Antibody variants against Glyoxalase domain-containing protein 5

Target sequence: MIKRLDHLVLTVRDVQATCAFYTRYLQMELITFKGDRKALKFGQQKINLHQYGNEFEPKAHHPTPGSGDLCFITSEPIKLIQTRLESKGIRLEEGPVQRTGANGPILSIYFRDPDGNLLELSNEL

Starting antibody Fv: VH: QITLKESGPTLVKPTQTLTLTCTVSGFSLTNVFINWIRQPPGKALEWLGVIIFEEFNYYNAAFMSRLTITKDNSKNQVVLTMNNMDPVDTATYYCARGGPFGGKSPLKYWGQGTLVTVSS VL: DIQMTQSPSSLSASVGDRVTITCKASQDIKRLLAWYQQKPGKAPKLLIYDASKRQTGVPDRFSGSGYGTDFTFTISSLQPEDIATYFCQQYKSNTYTFGQGTKLEIK

The two are predicted to dock like this:
Amino acid sequence: MIKRLDHLVLTVRDVQATCAFYTRYLQMELITFKGDRKALKFGQQKINLHQYGNEFEPKAHHPTPGSGDLCFITSEPIKLIQTRLESKGIRLEEGPVQRTGANGPILSIYFRDPDGNLLELSNEL
Amino acid sequence: QITLKESGPTLVKPTQTLTLTCTVSGFSLTNVFINWIRQPPGKALEWLGVIIFEEFNYYNAAFMSRLTITKDNSKNQVVLTMNNMDPVDTATYYCARGGPFGGKSPLKYWGQGTLVTVSS
Amino acid sequence: DIQMTQSPSSLSASVGDRVTITCKASQDIKRLLAWYQQKPGKAPKLLIYDASKRQTGVPDRFSGSGYGTDFTFTISSLQPEDIATYFCQQYKSNTYTFGQGTKLEIK
Repeated sequence: MIKRLDHLVLTVRDVQATCAFYTRYLQMELITFKGDRKALKFGQQKINLHQYGNEFEPKAHHPTPGSGDLCFITSEPIKLIQTRLESKGIRLEEGPVQRTGANGPILSIYFRDPDGNLLELSNEL
Repeated sequence: QITLKESGPTLVKPTQTLTLTCTVSGFSLTNVFINWIRQPPGKALEWLGVIIFEEFNYYNAAFMSRLTITKDNSKNQVVLTMNNMDPVDTATYYCARGGPFGGKSPLKYWGQGTLVTVSS
Repeated sequence: DIQMTQSPSSLSASVGDRVTITCKASQDIKRLLAWYQQKPGKAPKLLIYDASKRQTGVPDRFSGSGYGTDFTFTISSLQPEDIATYFCQQYKSNTYTFGQGTKLEIK
């Protein structure tokens, strides 16, 4: 029945700051749709953005900035990503550390976005 | 415990450059919005600007020609620089942040404030 | 910029009185409005956010309401320790703006 997650929505305190962060540090593609709505595309998915206090309808019952806890799989070696992020001022909250992914063990690093969402970047092992 | 503390108090002469440092503790500055606000004696609060992360700032248009806000995550410091000070810039200056993660939000955590006096 | 206009600029009331302060925004700010209390020589203290939500640790006598452009702050029963200046602030735009403040005194 369900094949994949097509998109999720993050409610954020500053859409422009989130866009700048995800394009700069995660190399996601910024998309504008339906006039002025913003999304961040990666692979076969996207993250749609709602501005806290001015969300588009329909919306989550409790749209809450900072409630996200997201894991992204990448083919780029985590050690190289870590070095690049740290050179740009990102402080890791944890890792590299082994975790359990949906398809087997993964090697992960963790950091935060501008709203405090937890971001995990991982290589499949 | 989250704290912010402004350097000073400071006396500057007209035309000089003001430099204020906000030192934080109890949280990581990485990806946290740090605001600068001032309050002239007996007057309303004026928002000066905010820094989120390197190269991403918003400034109040009234001050942006002479205002720079920078951030040093390794020192837990945010620095305000304001050029060409004038006696009308005399005020208490505050650094502040929002809730636990410090996004664009109401300002929950404030420093104690520092008096900046501009006179000859 | 979004201008915030408070009324009244000063107010005297007796202990136990209901106190009402209003704030009007020059543009629709939805619910993105905060109320602060500031005592002399101190930094502002956040009381109310998102127009009506009470910050943790703030007494029940403080409340807020409103949406869009017209907002109200209420102290249901004034206490002696409530002497302060009260400010509204919008955070809808990238430039935060504050009301001019309301000085509250006890008769």

The site on Glyoxalase domain-containing protein 5 includes a helix face from Gln16 to Tyr25, with Arg13 and Asp14 just before it, loops at Tyr52 to Asn54 and Gly89 to Arg91, and the stretch from Phe111 to Gly116. Antibody residues are marked heavy or light and numbered sequentially along each chain; unmarked residues belong to the target. All structures and outcomes here are computational predictions about the interface, not measurements.

Problem: Could changing heavy Phe53 to Glu weaken the interaction with the target?

Solution: Yes, it is predicted to weaken, so the start remains the baseline. The CDR-H2 ring lies against target Ala20, Phe21, Arg24 and Tyr25. Glutamate cannot be placed reliably, but its charge probably suits this largely nonpolar patch poorly.

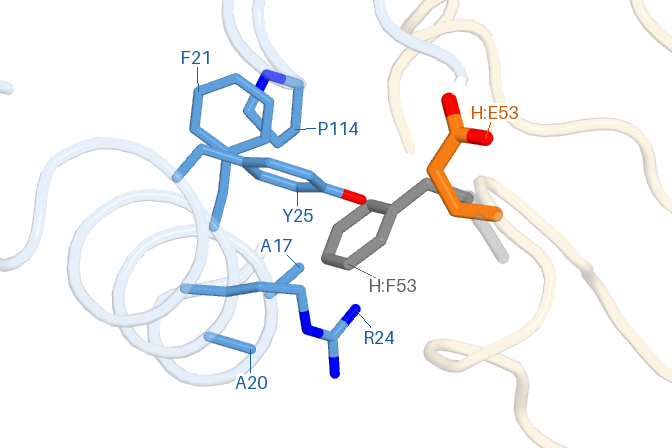
Heavy Phe53 (gray) to Glu (orange), overlaid on the earlier pose, with target residues including Ala20, Phe21, Arg24 and Tyr25 in blue. These views use one predicted model apiece and draw its polar contacts as dashes; some don't hold up in repeat predictions, and the text doesn't count them.

Problem: Does light Arg31 to Phe improve recognition of the target?

Solution: Yes, predicted recognition improves, and the change is kept. Arginine only grazes target Tyr52, Gly53 and Glu55, whereas phenylalanine settles against the first two, suggesting that this loop suits a flat ring. New heavy-chain contacts also appear, including a salt bridge from heavy Glu54 to target Arg24.

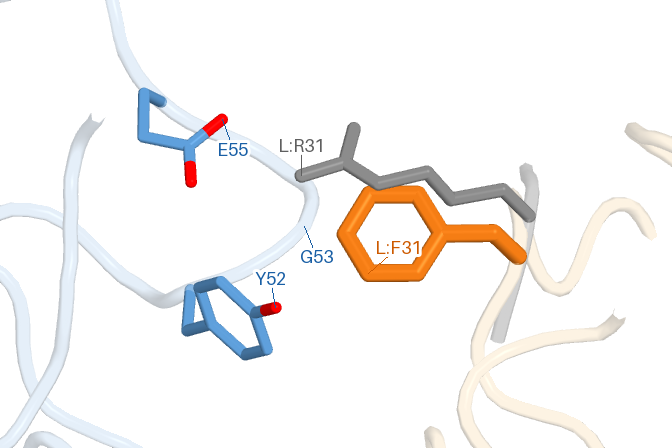
Light Arg31 to Phe, with target Tyr52, Gly53 and Glu55.

Problem: Do heavy Glu54 to Met and light Lys30 to Gln push affinity up or down?

Solution: Down, by prediction, so the baseline stands. Methionine trades the salt bridge with target Arg24 for a backbone hydrogen bond and contact with Lys88, while glutamine meets target Asn54. The lost charge pair may matter, but neither change is tested alone.

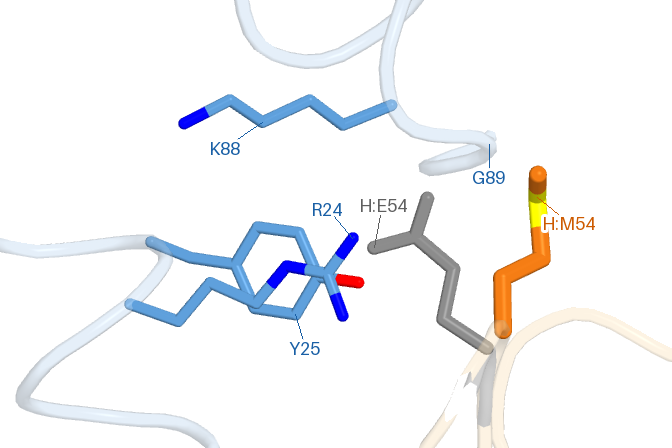
Heavy Glu54 to Met, with target Arg24, Tyr25, Lys88 and Gly89.

Problem: Will heavy Ser28 to Ile and light Phe31 to Gly let the antibody engage more strongly?

Solution: No, weaker engagement is expected, and both are dropped. Isoleucine rests against target Arg91, but glycine has no side chain to cover Tyr52 and Gly53. That loss plausibly outweighs the gain.

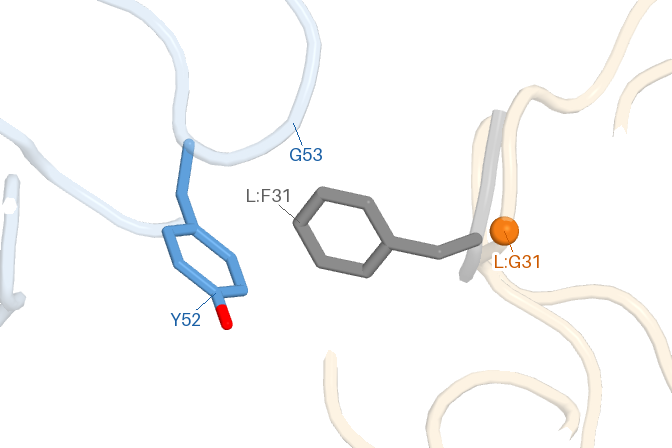
Light Phe31 to Gly, with target Tyr52 and Gly53.

Problem: Does heavy Ile52 to Leu bring stronger binding than the baseline's?

Solution: Yes, computed binding strengthens, making this the baseline. Isoleucine skims target Asp14 and Ala17; leucine, branching farther from the backbone, fits against Ala17. Heavy Lys104 gains a salt bridge to target Asp14 while heavy Glu54 loses its bridge to Arg24, so the benefit may involve a wider adjustment.

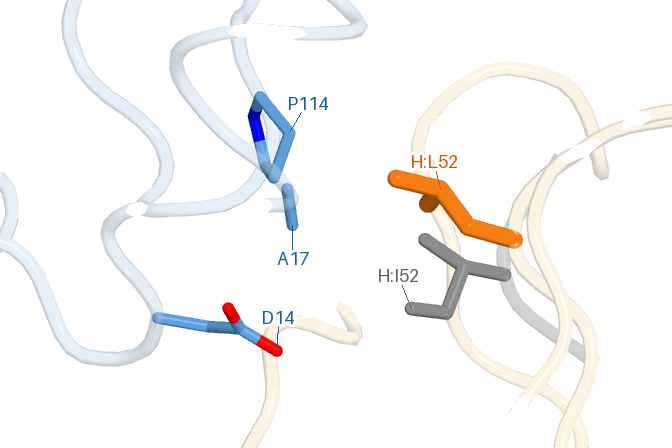
Heavy Ile52 to Leu, with target Asp14, Ala17 and Pro114.

Problem: Could heavy Phe53 to Ile weaken the interaction?

Solution: Yes, weakening is predicted, so phenylalanine stays. Isoleucine keeps contact with target Ala20 but exchanges Arg24 for Tyr25. Heavy Asn31 loses its hydrogen bond to target Arg112, and heavy Lys104 its salt bridge. Being nonpolar seems insufficient here without the broad ring.

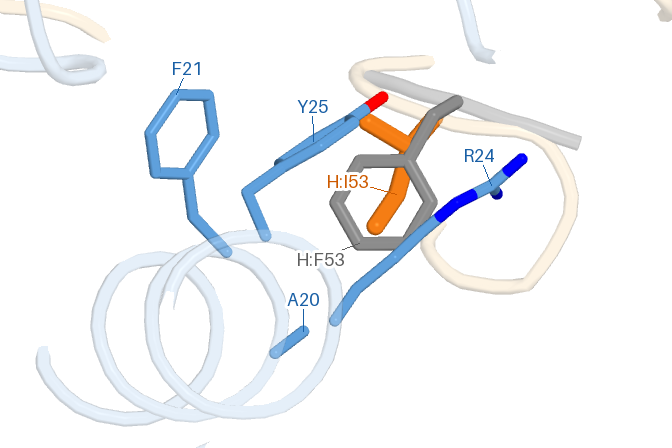
Heavy Phe53 to Ile, with target Ala20, Phe21, Arg24 and Tyr25.

Problem: Does heavy Gly103 to Gln confer improved recognition?

Solution: No, modelled recognition worsens, and the baseline holds. This CDR-H3 glycine brushes target Pro114. Glutamine reaches Arg13, while heavy Leu52 shifts from target Ala17 to Pro114. The contacts do not clearly explain the decline.

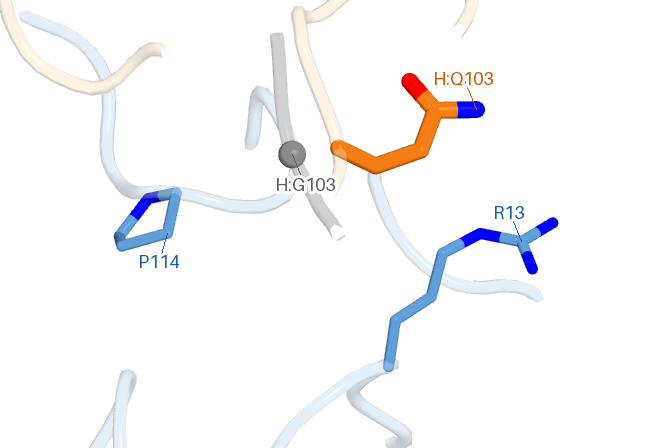
Heavy Gly103 to Gln, with target Arg13 and Pro114.

Problem: Which way do heavy Thr30 to Tyr and heavy Lys104 to Arg push affinity?

Solution: Up, in the prediction, and both carry forward. Threonine hydrogen-bonds to the backbone of target Gly89 and Ile90; the longer tyrosine lies along Ile90 and Arg91 and bonds to the Arg112 backbone. Arginine preserves the salt bridge with target Asp14. Either change, or both, could be responsible.

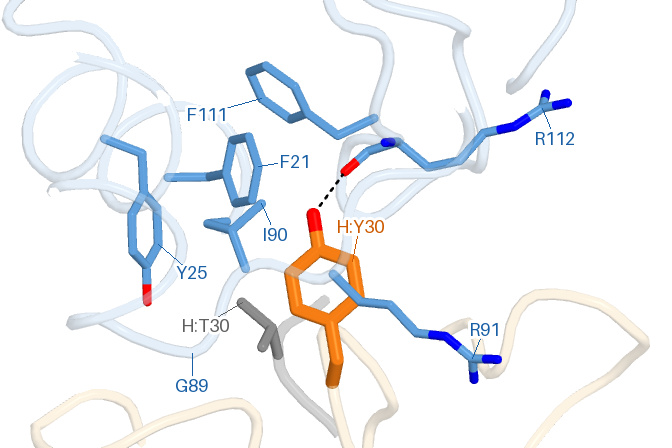
Heavy Thr30 to Tyr, with target residues including Gly89, Ile90, Arg91 and Arg112.

Problem: Will heavy Asn31 to Ile make the antibody engage more strongly?

Solution: No, about equal strength is expected, so asparagine stays. Its hydrogen bonds to the backbone of target Arg112 and Asp113 give way to packing against those residues and Phe21, and heavy Tyr30 loses its bond to Arg112. Nonpolar contact may offset these losses.

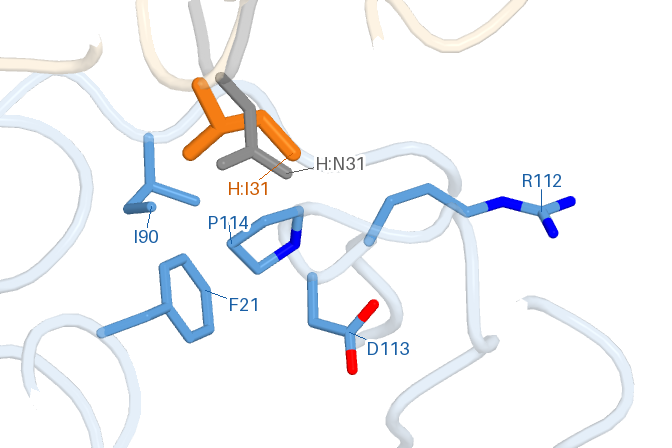
Heavy Asn31 to Ile, with target Phe21, Ile90 and Arg112 to Pro114.

Problem: Does heavy Ser105 to Asn give stronger binding than the baseline's?

Solution: No, predicted binding roughly matches the baseline, which is retained. Serine hardly reaches target Arg13, while asparagine touches it and forms a hydrogen bond. That bond may merely replace one with water.

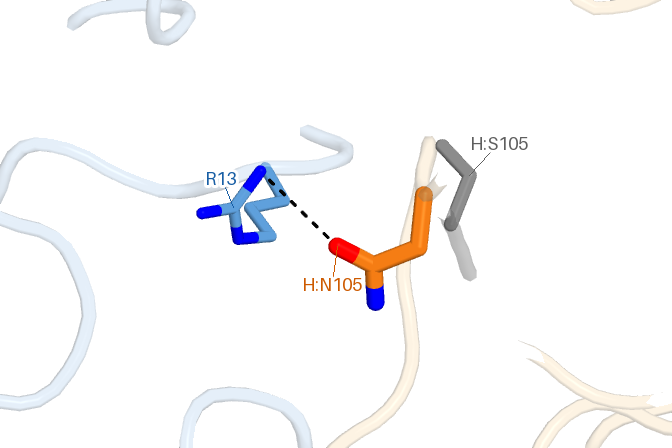
Heavy Ser105 to Asn, with target Arg13.

Problem: Could light Asp50 to Trp weaken the interaction?

Solution: Yes, the computed interaction weakens, so aspartate remains. Its hydrogen bond to target Tyr52 disappears, and tryptophan finds no lasting contact. Light Phe31 also leaves target Tyr52 and Gly53, suggesting that the added bulk disrupts this patch.

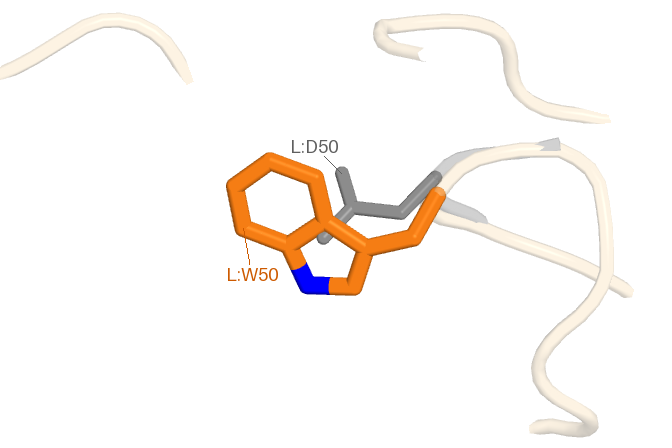
Light Asp50 to Trp, with the earlier antibody overlaid on the new pose and no target residue near enough to draw.

Problem: Does heavy Asn31 to Phe improve recognition?

Solution: No, predicted recognition worsens, and the baseline stands. The ring meets target Phe21 and Arg112, but heavy positions 30 and 31 lose their hydrogen bonds to the target backbone. Isoleucine loses these too without a net penalty, so ring size may be the trouble.

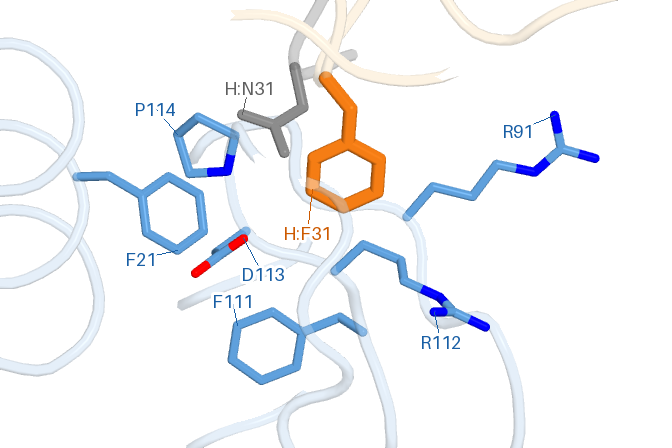
Heavy Asn31 to Phe, with target Phe21, Arg91 and Phe111 to Pro114.

Problem: Do heavy Asn31 to Leu and heavy Tyr58 to Arg move affinity up or down?

Solution: Neither, by prediction, so the baseline is unchanged. Leucine replaces hydrogen bonding with packing across target Phe21, Arg112, Asp113 and Pro114. Arginine keeps tyrosine's partners, forming a salt bridge with target Asp14 and a hydrogen bond to Gln16. Both may be tolerated, or their effects may cancel.

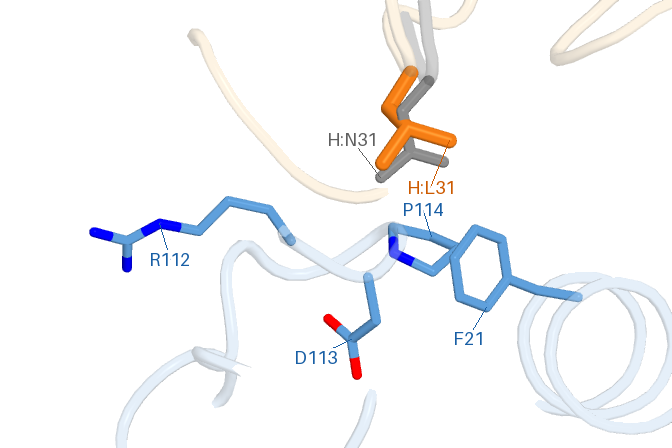
Heavy Asn31 to Leu, with target Phe21, Arg112, Asp113 and Pro114.

Problem: Will heavy Asn31 to Tyr let the antibody engage more strongly?

Solution: No, modelled engagement weakens, and asparagine is retained. Tyrosine contacts target Phe21, Ile90 and Arg112 but forfeits the backbone bonds. Heavy Tyr30 loses its hold on target Ile90, Arg91 and Arg112, as though crowded out by the neighbouring ring.

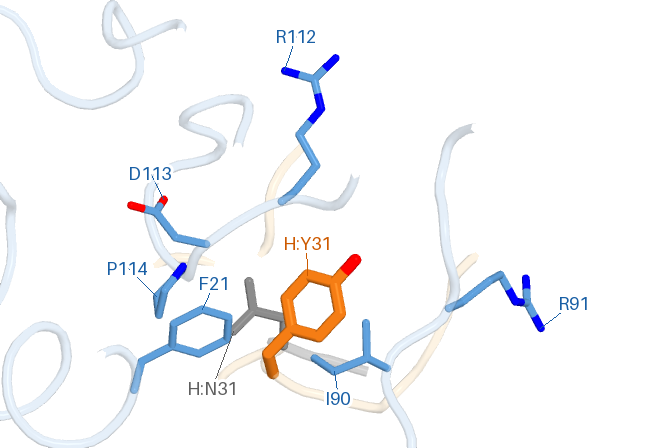
Heavy Asn31 to Tyr, with target residues including Phe21, Ile90, Arg91 and Arg112.

Problem: Do heavy Ser28 to Asp and heavy Tyr58 to Leu bring stronger binding than the baseline's?

Solution: No, predicted binding is far weaker, and neither is kept. Aspartate turns a glancing contact with target Arg91 into a salt bridge, but leucine abandons tyrosine's packing and hydrogen bonds with Asp14 and Gln16. Heavy Tyr30 also loses its bond to target Arg112. Leucine is the likelier cause, though it is not tested alone.

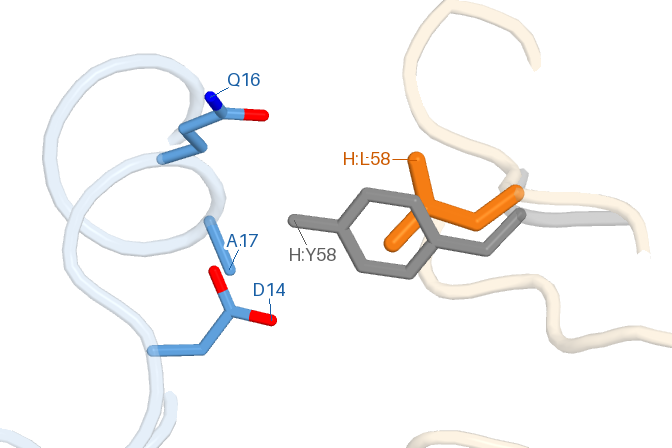
Heavy Tyr58 to Leu, with target Asp14, Gln16 and Ala17.

The best design combines light Arg31 to Phe with heavy Ile52 to Leu, heavy Thr30 to Tyr and heavy Lys104 to Arg. It is predicted to be far better than the start, with moderate confidence in the modelled interface.

Final antibody Fv: VH: QITLKESGPTLVKPTQTLTLTCTVSGFSLYNVFINWIRQPPGKALEWLGVILFEEFNYYNAAFMSRLTITKDNSKNQVVLTMNNMDPVDTATYYCARGGPFGGRSPLKYWGQGTLVTVSS VL: DIQMTQSPSSLSASVGDRVTITCKASQDIKFLLAWYQQKPGKAPKLLIYDASKRQTGVPDRFSGSGYGTDFTFTISSLQPEDIATYFCQQYKSNTYTFGQGTKLEIK

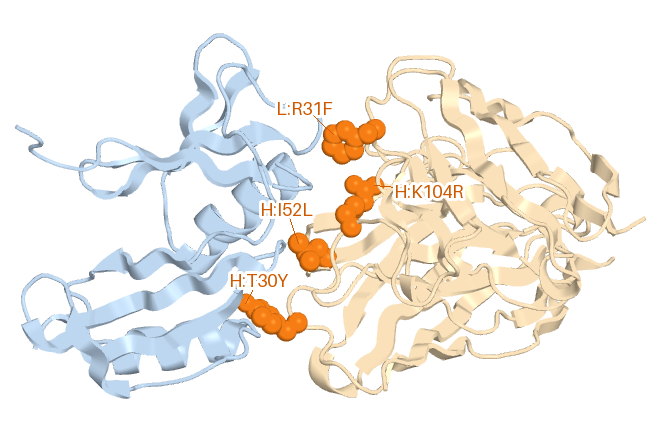
The final complex, with the target pale blue, the antibody pale orange and the changed side chains as orange spheres.

Along the target helix, the predictions favor an aromatic ring at heavy 53 and leucine at heavy 52, alongside heavy Phe33, heavy Phe56 and the salt bridge from heavy Glu55 to Arg24. They favor polar partners for target Asp14 and Gln16: heavy Tyr58 bonds to both, and heavy Arg104 pairs with Asp14. Heavy Tyr30 and a modestly sized heavy 31 suit the backbone around target Arg112, while light Phe31 and light Asp50 give target Tyr52 a ring and a hydrogen bond. The predictions argue against rings at heavy 31, glutamine at heavy 103, tryptophan at light 50, and designs that strip the ring from heavy 53 or light 31 or the polar contacts from heavy 58.